The target is an FtsK gamma domain-containing protein from Vibrionaceae.

Target sequence: MNHDDLMMKLEQREQRILNQVVVGLSEREVFGTSAIQRLCRIGYNFARRIVELGVSEGLFCSVNDYQFSLTEQGKALSEKIKNQQKQPL

Starting minibinder sequence: SEEIDALYGAPDKDGKRGVVSGITKSGKVYAKIVPSVADLDNVTASDLKKTSVDLSNVKNLESLDALPPKIDESKDKATFYFVDEDGNEYPVTI

Backbone model:
């Protein structure tokens, strides 16, 4: 497996985790890395990377030094994924 | 013996050390102070030690987030809070 294939697989995993977060925490007004760790069964450092990715993509915003919330874009992505999961259409 | 569902890692505010913690379904808290942020991912549930803290009266244990700890300069003691969705804080001492 070359470097480009490895990077693609890592990005795919990050996106899957990010999608899981926007769906699983969509009803939380605020959440920290602990909620991500519990939801996704991942360590702190990977949960931190997911937070940074979500902020950089505009899906999360910082509420304070240790808590975040979904942006409108993050909420919209959550609804999109939920609708895809429900549709037998 | 009670199982810990998931581990919560939190670095101190200086980013030098941290605490890994876990809560059982009955609300018993286990924790360990780690020597570095990298070690936050290298601790398993069996590595944790039981604290004197009992959160059995907390209604939604699954909603708790672990806040950054304050670690004593002796490196043997720490304090931190779990916080729920409503902003209630639950102190833990190690």
């Amino acid at each position: 497996m070359n470097h480009d294939d490895l990077m693609m697989k890592l990005e795919q995993r990050e996106q899957r985790i990010l999608n899981q977060v926007v769906v699983g925490l969509s009803e939380r007004e605020v959440f920290g890395t602990s909620a991500i760790q519990r939801l996704c069964r991942i360590g702190y450092n990977f949960a931190r990377r997911i937070v940074e990715l979500g902020v950089s993509e505009g899906l999360f915003c910082s509420v304070n030094d240790y808590q975040f919330s979904l942006t409108e874009q993050g909420k919209a992505l959550s609804e999109k994924i939920k609708n895809q999961q429900k549709q037998p259409l | 013996s009670e199982e810990i569902d998931a581990l919560y890692g939190a670095p101190d505010k200086d980013g030098k050390r941290g605490v890994v913690s876990g809560i059982t379904k009955s609300g018993k808290v286990y924790a360990k102070i780690v020597p570095s942020v990298a070690d936050l991912d290298n601790v398993t549930a069996s590595d944790l030690k039981k604290t004197s803290v009992d959160l059995s009266n907390v209604k939604n244990l699954e909603s708790l987030d672990a806040l950054p700890p304050k670690i004593d300069e002796s490196k043997d003691k720490a304090t931190f809070y779990f916080v729920d969705e409503d902003g209630n804080e639950y102190p833990v001492t190690i």

All structures and binding changes described here are computed predictions, not measurements.

The first trial makes the change L7->I in a binder loop, where the leucine only grazes target Q37. Relative to the parent sequence, L7->I is predicted to leave complex formation essentially unaffected. The isoleucine grazes Q37 just as lightly, so the shape of this side chain probably matters little to the target. The change is not kept.

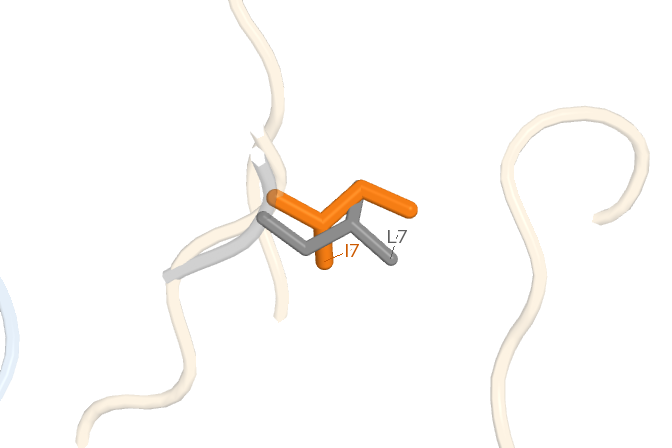
The L7->I site, with the old side chain gray and the new one orange; target residues, blue in close-ups, are too distant to appear here. Each close-up shows one of several predicted models, with close polar atoms joined by dashes; some don't hold up in repeat predictions, and the text doesn't count them.

The next trial is Y8->Q/G9->Y/L67->F. In the binder's first strand, Y8 rests against target S34 and R38, and G9 makes a backbone hydrogen bond to target Q37; loop residue L67 brushes target Y66. As far as predicted binding goes, the combination is detrimental, and it is dropped. The variant cannot be placed reliably on the target. A large ring in place of glycine may crowd the strand's close approach, but the three effects cannot be separated.

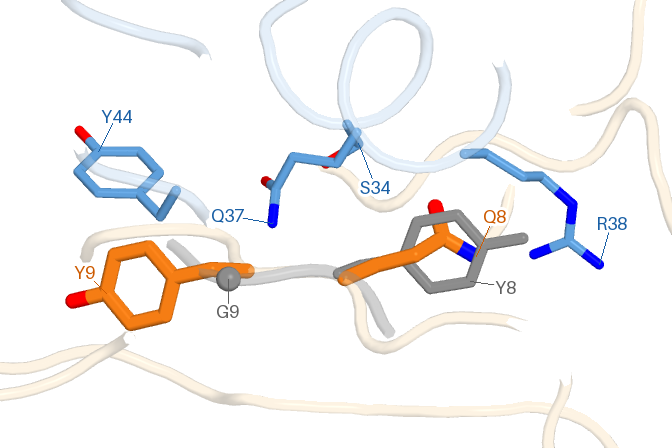
Y8->Q and G9->Y, with target S34, Q37, R38 and Y44.

In the same strand, P11->F replaces a proline that lies against target Y44. Compared with the parent sequence, the variant's modelled binding is judged worse. No dependable binding arrangement emerges. Proline offers a compact, rigid surface for an aromatic ring to rest on, and phenylalanine may be too large for that role. P11 stays.

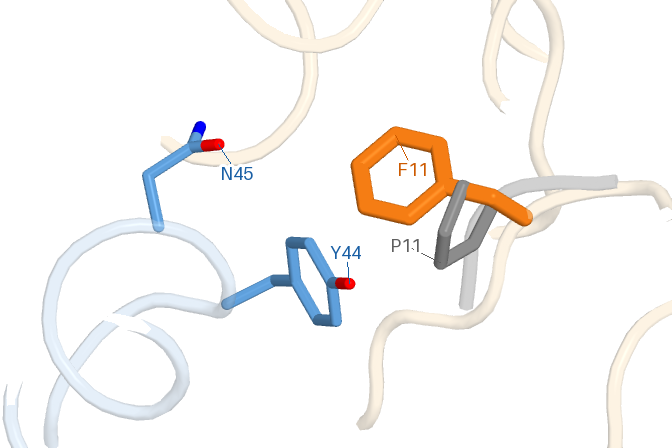
P11->F laid onto the parent's pose, with target Y44 and N45.

The change D5->Y alters a binder loop residue that makes a backbone hydrogen bond to target R41. The resulting complex is predicted to be about as tight as with the parent sequence. The tyrosine lies against target R38, and this packing may offset the lost bond. The parent sequence keeps D5.

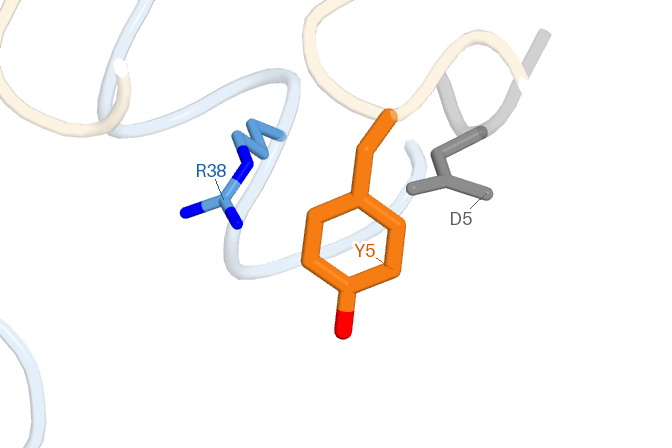
D5->Y, with target R38.

Two binder loops change together in S63->N/E85->K. S63 makes a backbone hydrogen bond to target R28, while E85 leans on that arginine and forms a salt bridge with it. For this binder, the pair is predicted to help binding greatly, and the variant becomes the parent sequence. N63 preserves the backbone bond, and K85 only skims target E27 and R28. Binder D65 loses its own salt bridge to R28 but gains a hydrogen bond to target S34 and packing against A35. This reseating of D65 may outweigh the lost charge pairs, although neither change can be credited alone.

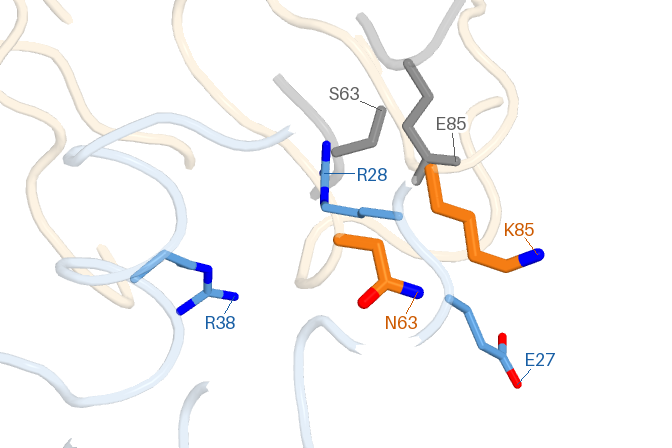
S63->N/E85->K, with target E27, R28 and R38.

The trial E62->T/D84->I removes two binder carboxylates: E62, in a loop, lightly touches target R38, and D84, in the fifth strand, lightly touches target R28. Were the binder to take on both changes, the expected result would be a large loss of binding. The variant has no reliable placement and is discarded. Acidic residues can attract arginines without close contact, so a weaker charge match is one plausible cause.

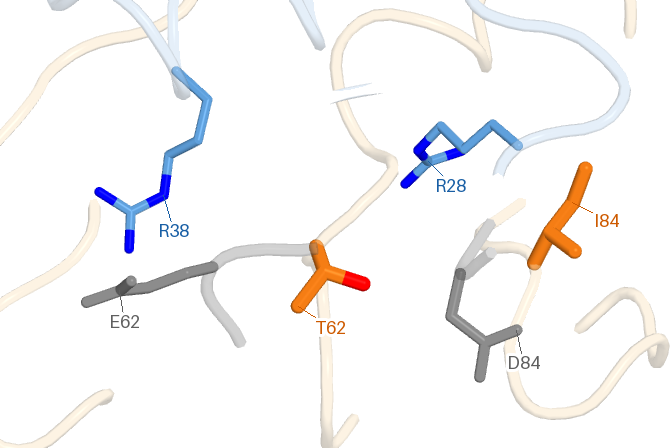
E62->T/D84->I laid onto the parent's pose, with target R28 and R38.

Next, L64->Y changes a binder loop residue in marginal contact with target R28 and A35. Relative to the parent sequence, it is predicted to strongly disfavor complex formation. The tyrosine only grazes target S34, and the binder shifts, losing contacts that include K13 against target Y66 and the N63 backbone bond to R28. The rigid ring may be hard to accommodate in this loop. The change is rejected.

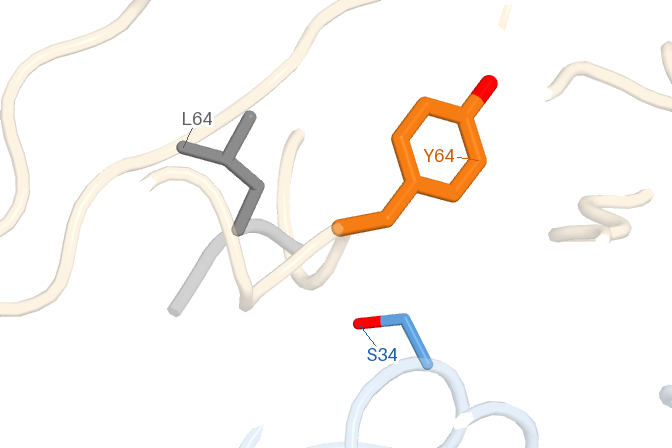
L64->Y, with the old binder laid onto the new pose and target S34 drawn.

In D5->K/E62->F, both sites lie in binder loops. In the current parent sequence, D5 forms salt bridges with target R38 and R41 as well as its backbone bond to R41, and E62 brushes R38. For predicted binding, the pair is highly detrimental and is not kept. No trustworthy arrangement of the complex is found. Removing two negative charges and adding a positive one beside these arginines probably works against association.

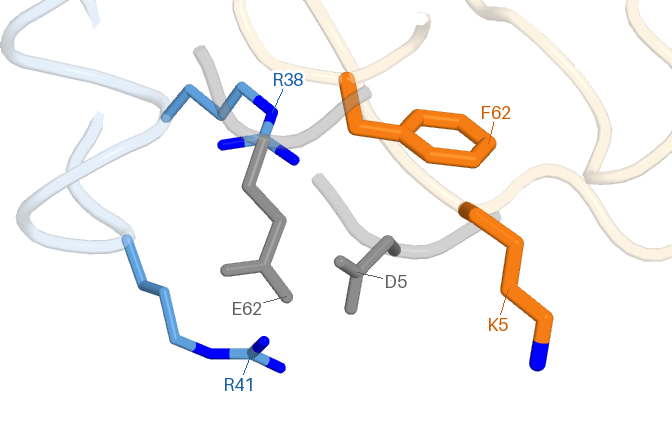
D5->K/E62->F, with target R38 and R41.

The trial D5->E/D65->T/K85->R involves three loop residues. Binder D5 pairs with target R38 and R41, and K85 skims E27 and R28. Binder D65 nestles against target G32 and A35, hydrogen bonding to their backbones and to S34. The variant's computed binding is judged far worse than that of the parent sequence, which stands. E5 retains only the R38 salt bridge, T65 merely rests on S34, and R85 brings positive charge close to target R28. Aspartate is well suited to accepting hydrogen bonds from backbone amides at the start of a helix, so losing D65 is a likely cost, though all three changes could contribute.

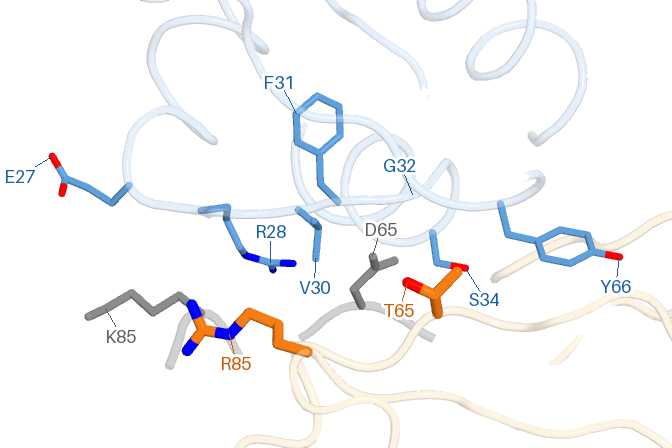
D65->T and K85->R, with target residues including E27, R28, G32 and S34.

The pair D65->W/K85->T again replaces the aspartate bonded to target G32, S34 and A35, along with the lysine near E27 and R28. The complex is predicted to be much looser than with the parent sequence, and the pair is dropped. W65 lies against target S34 and Q67, while T85 hardly reaches R28. As with threonine at binder position 65, packing appears to be a poor substitute for the aspartate's hydrogen bonds, although neither trial changes that position alone.

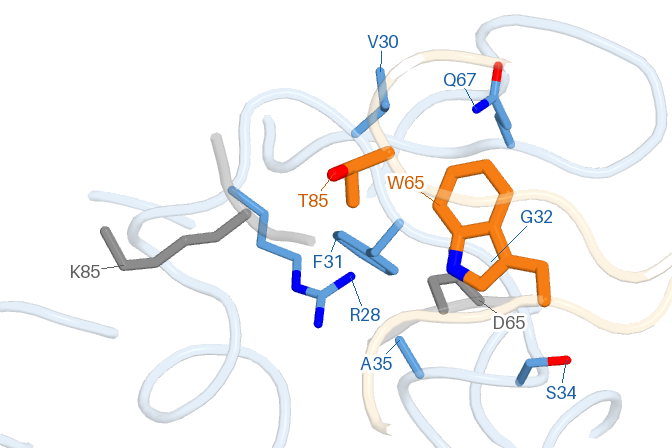
D65->W/K85->T, with target residues including R28, G32, S34, A35 and Q67.

The next combination is D14->N/L67->F/V83->T. In the binder's loops, D14 has no consistent target contact and L67 grazes target Q67; V83, in the fifth strand, makes a backbone hydrogen bond to target R28. For this binder, the set is expected to hinder binding severely. F67 packs more fully against Q67, but T83 loses its hold on the target. That lost bond or the removal of D14's charge may outweigh the added packing. None of the changes is retained.

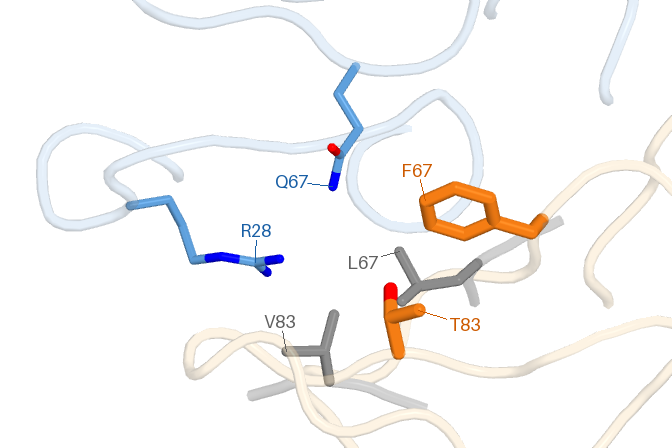
L67->F and V83->T, with target R28 and Q67.

The trial A6->E/L64->E/L67->Y changes three binder loop residues. A6 sits against target R38, L64 brushes R28 and A35, and L67 brushes Q67. Adopting them would bring a large predicted loss of binding, so the parent sequence stands. E6 adds a salt bridge to R38, but the binder shifts, E64 and Y67 make no lasting contact, and binder D5 loses both its salt bridges. The new glutamate may compete with D5 for the same arginine, so a new charge pair need not be a net gain.

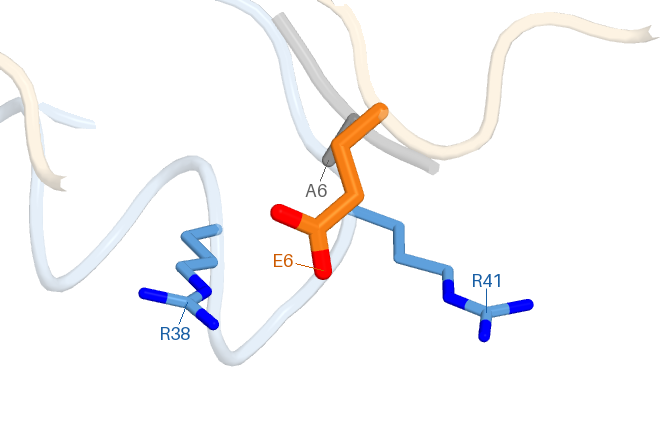
A6->E, with target R38 and R41.

On its own, A6->P replaces the same alanine beside target R38. Relative to the parent sequence, it seems in the prediction to strongly disfavor complex formation. Proline still contacts R38, but binder D5 loses its salt bridge to that arginine and binder D65 its hydrogen bond to target S34. Other contacts form, yet proline's restricted backbone probably bends the loop into a less suitable shape. A6 is kept.

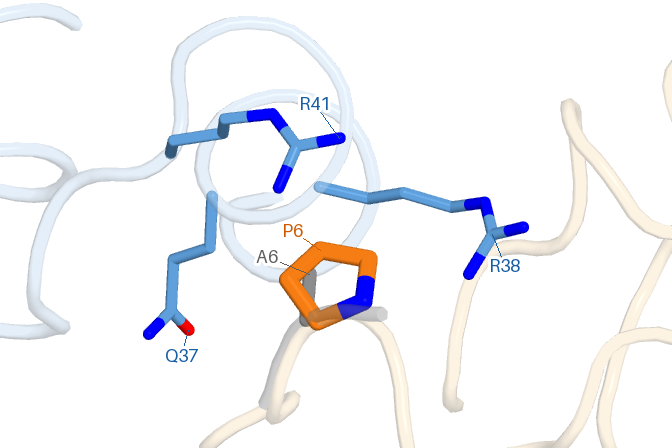
A6->P, with target Q37, R38 and R41.

The combination D5->Y/Y8->Q/D41->Y spans two target patches. Binder D5 pairs with target R38 and R41, while Y8 lies against S34 and R38 and hydrogen bonds to the latter. D41, in the binder's first helix, fits against target G43, Y44 and N45, hydrogen bonding to the backbones of Y44 and N45 and to the N45 side chain. As far as predicted binding goes, the three together are highly detrimental. The variant finds no reliable position on the target and is discarded. Loss of the D41 network is a plausible cause, but this trial cannot single it out.

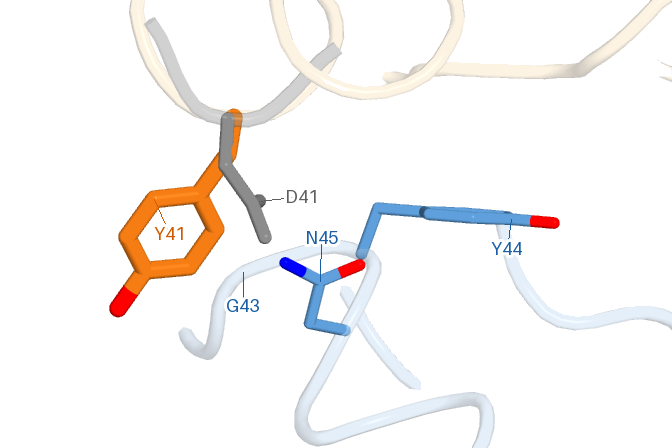
The D41->Y site of the triple variant, with target G43, Y44 and N45.

The trial D14->Q/P68->A alters two binder loop residues: D14 makes no lasting contact with the target, and P68 rests against target Y66. Set against the parent sequence, the variant's modelled binding is judged far worse, and neither change is kept. Q14 likewise has no regular partner, and A68 still lies against Y66, so the contacts at these sites do not explain the loss. Elsewhere, binder V83 loses its backbone bond to target R28. A floppier loop without the proline, or one fewer negative charge, may be responsible.

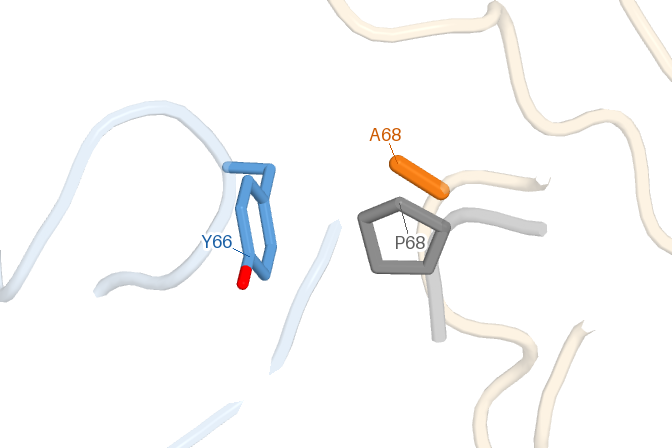
P68->A, with target Y66.

The single change D41->Y isolates the binder aspartate that sits against target G43 and bonds to Y44 and N45. The complex is expected to be much looser than with the parent sequence. As in the triple variant, the binder cannot be placed with confidence, and this change alone is enough to cause a large predicted loss. A short carboxylate likely caps the exposed backbone amides at the start of the target helix, which bulky, neutral tyrosine cannot do in the same way. D41 stays.

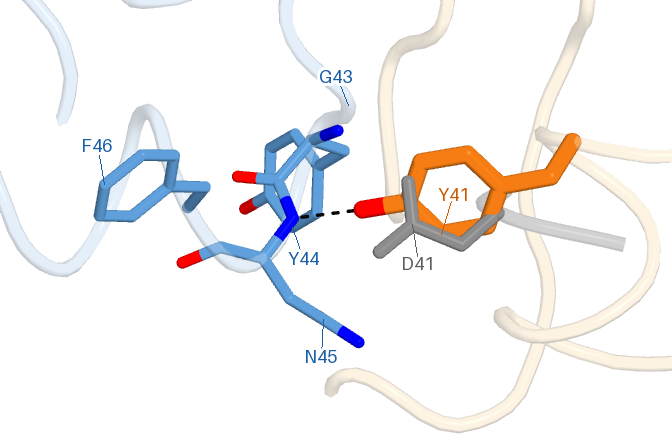
D41->Y, with target G43, Y44, N45 and F46.

Next, L64->Q replaces the binder loop leucine that brushes target R28 and A35. For this binder, the change is predicted to help binding, and the variant becomes the parent sequence. Q64 makes no consistent contact itself, but the binder shifts. Its E62 gains a salt bridge to target R28, D41 a hydrogen bond to the backbone of target F46, and V37 a backbone bond to target N45, while some contacts, including the N63 backbone bond to R28, are lost. A flexible, neutral polar side chain may let the loop settle in a way that bulky tyrosine does not; glutamate appears here only alongside other changes.

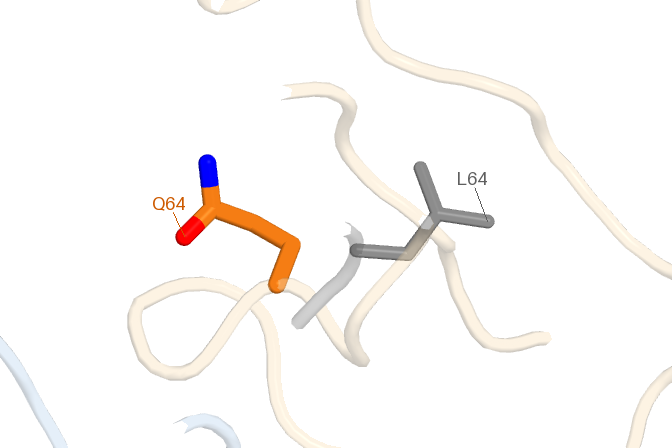
L64->Q, with the old binder laid onto the new pose and no target residue near enough to draw.

The trial Y8->A/L40->I/A66->Q changes three parts of the binder. Y8, in the first strand, lies against target S34 and R38; L40, in the first helix, rests on target Y44; and loop residue A66 grazes target Y66. Were the binder to take on all three, the predicted result would be an improvement in binding, and they are kept. The binder shifts again: A8 fits against target S34, Q37 and R38, I40 stays on Y44, and Q66 hydrogen bonds to R38. Binder A6 gains a backbone bond to R38 and packing against R41, and binder K13 returns to target Y66, although the recently gained bonds to N45 and F46 disappear. The small alanine may let the strand approach the target helix more closely, but no change can be credited alone.

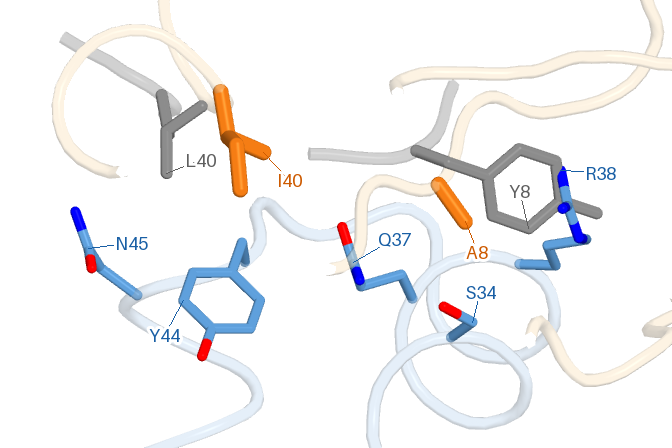
Y8->A and L40->I, with target S34, Q37, R38, Y44 and N45.

This variant is the best design overall. It carries Y8->A/L40->I/S63->N/L64->Q/A66->Q/E85->K, its interface is modelled with confidence, and its predicted binding is far better than that of the starting design.

Final minibinder sequence: SEEIDALAGAPDKDGKRGVVSGITKSGKVYAKIVPSVADIDNVTASDLKKTSVDLSNVKNLENQDQLPPKIDESKDKATFYFVDKDGNEYPVTI

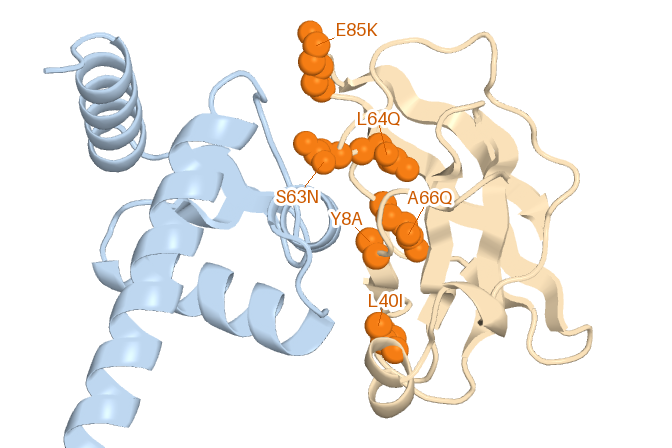
The whole final complex, with the target pale blue, the binder pale orange and the side chains that differ from the start shown as orange spheres.

Against this target, the predictions favor a short carboxylate at the start of each of two target helices: binder D41 bonds to the backbone of target Y44 and N45, and binder D65 to that of target G32 and A35. They also favor compact nonpolar side chains around the target's tyrosines, with binder P11, V37 and I40 on Y44, and binder L67 and P68, joined by K13, on Y66. Along the target helix bearing S34, Q37 and R38, the best design has the small residues A6, A8 and G9, which probably let its backbone come close enough to hydrogen bond.

Around target R28, R38 and R41, the predictions favor keeping the binder's acidic D5, E62 and D84, together with the neutral amides N63, Q64 and Q66. Not every salt bridge is needed, since the one from binder E85 is lost in the largest predicted gain. They argue against aromatic rings at binder positions 11, 41 and 64 and against proline at position 6. Less directly, because the evidence comes from combined changes, they also argue against replacing D65, putting large rings at positions 9 or 67, and removing several negative charges from the surface that faces the arginines.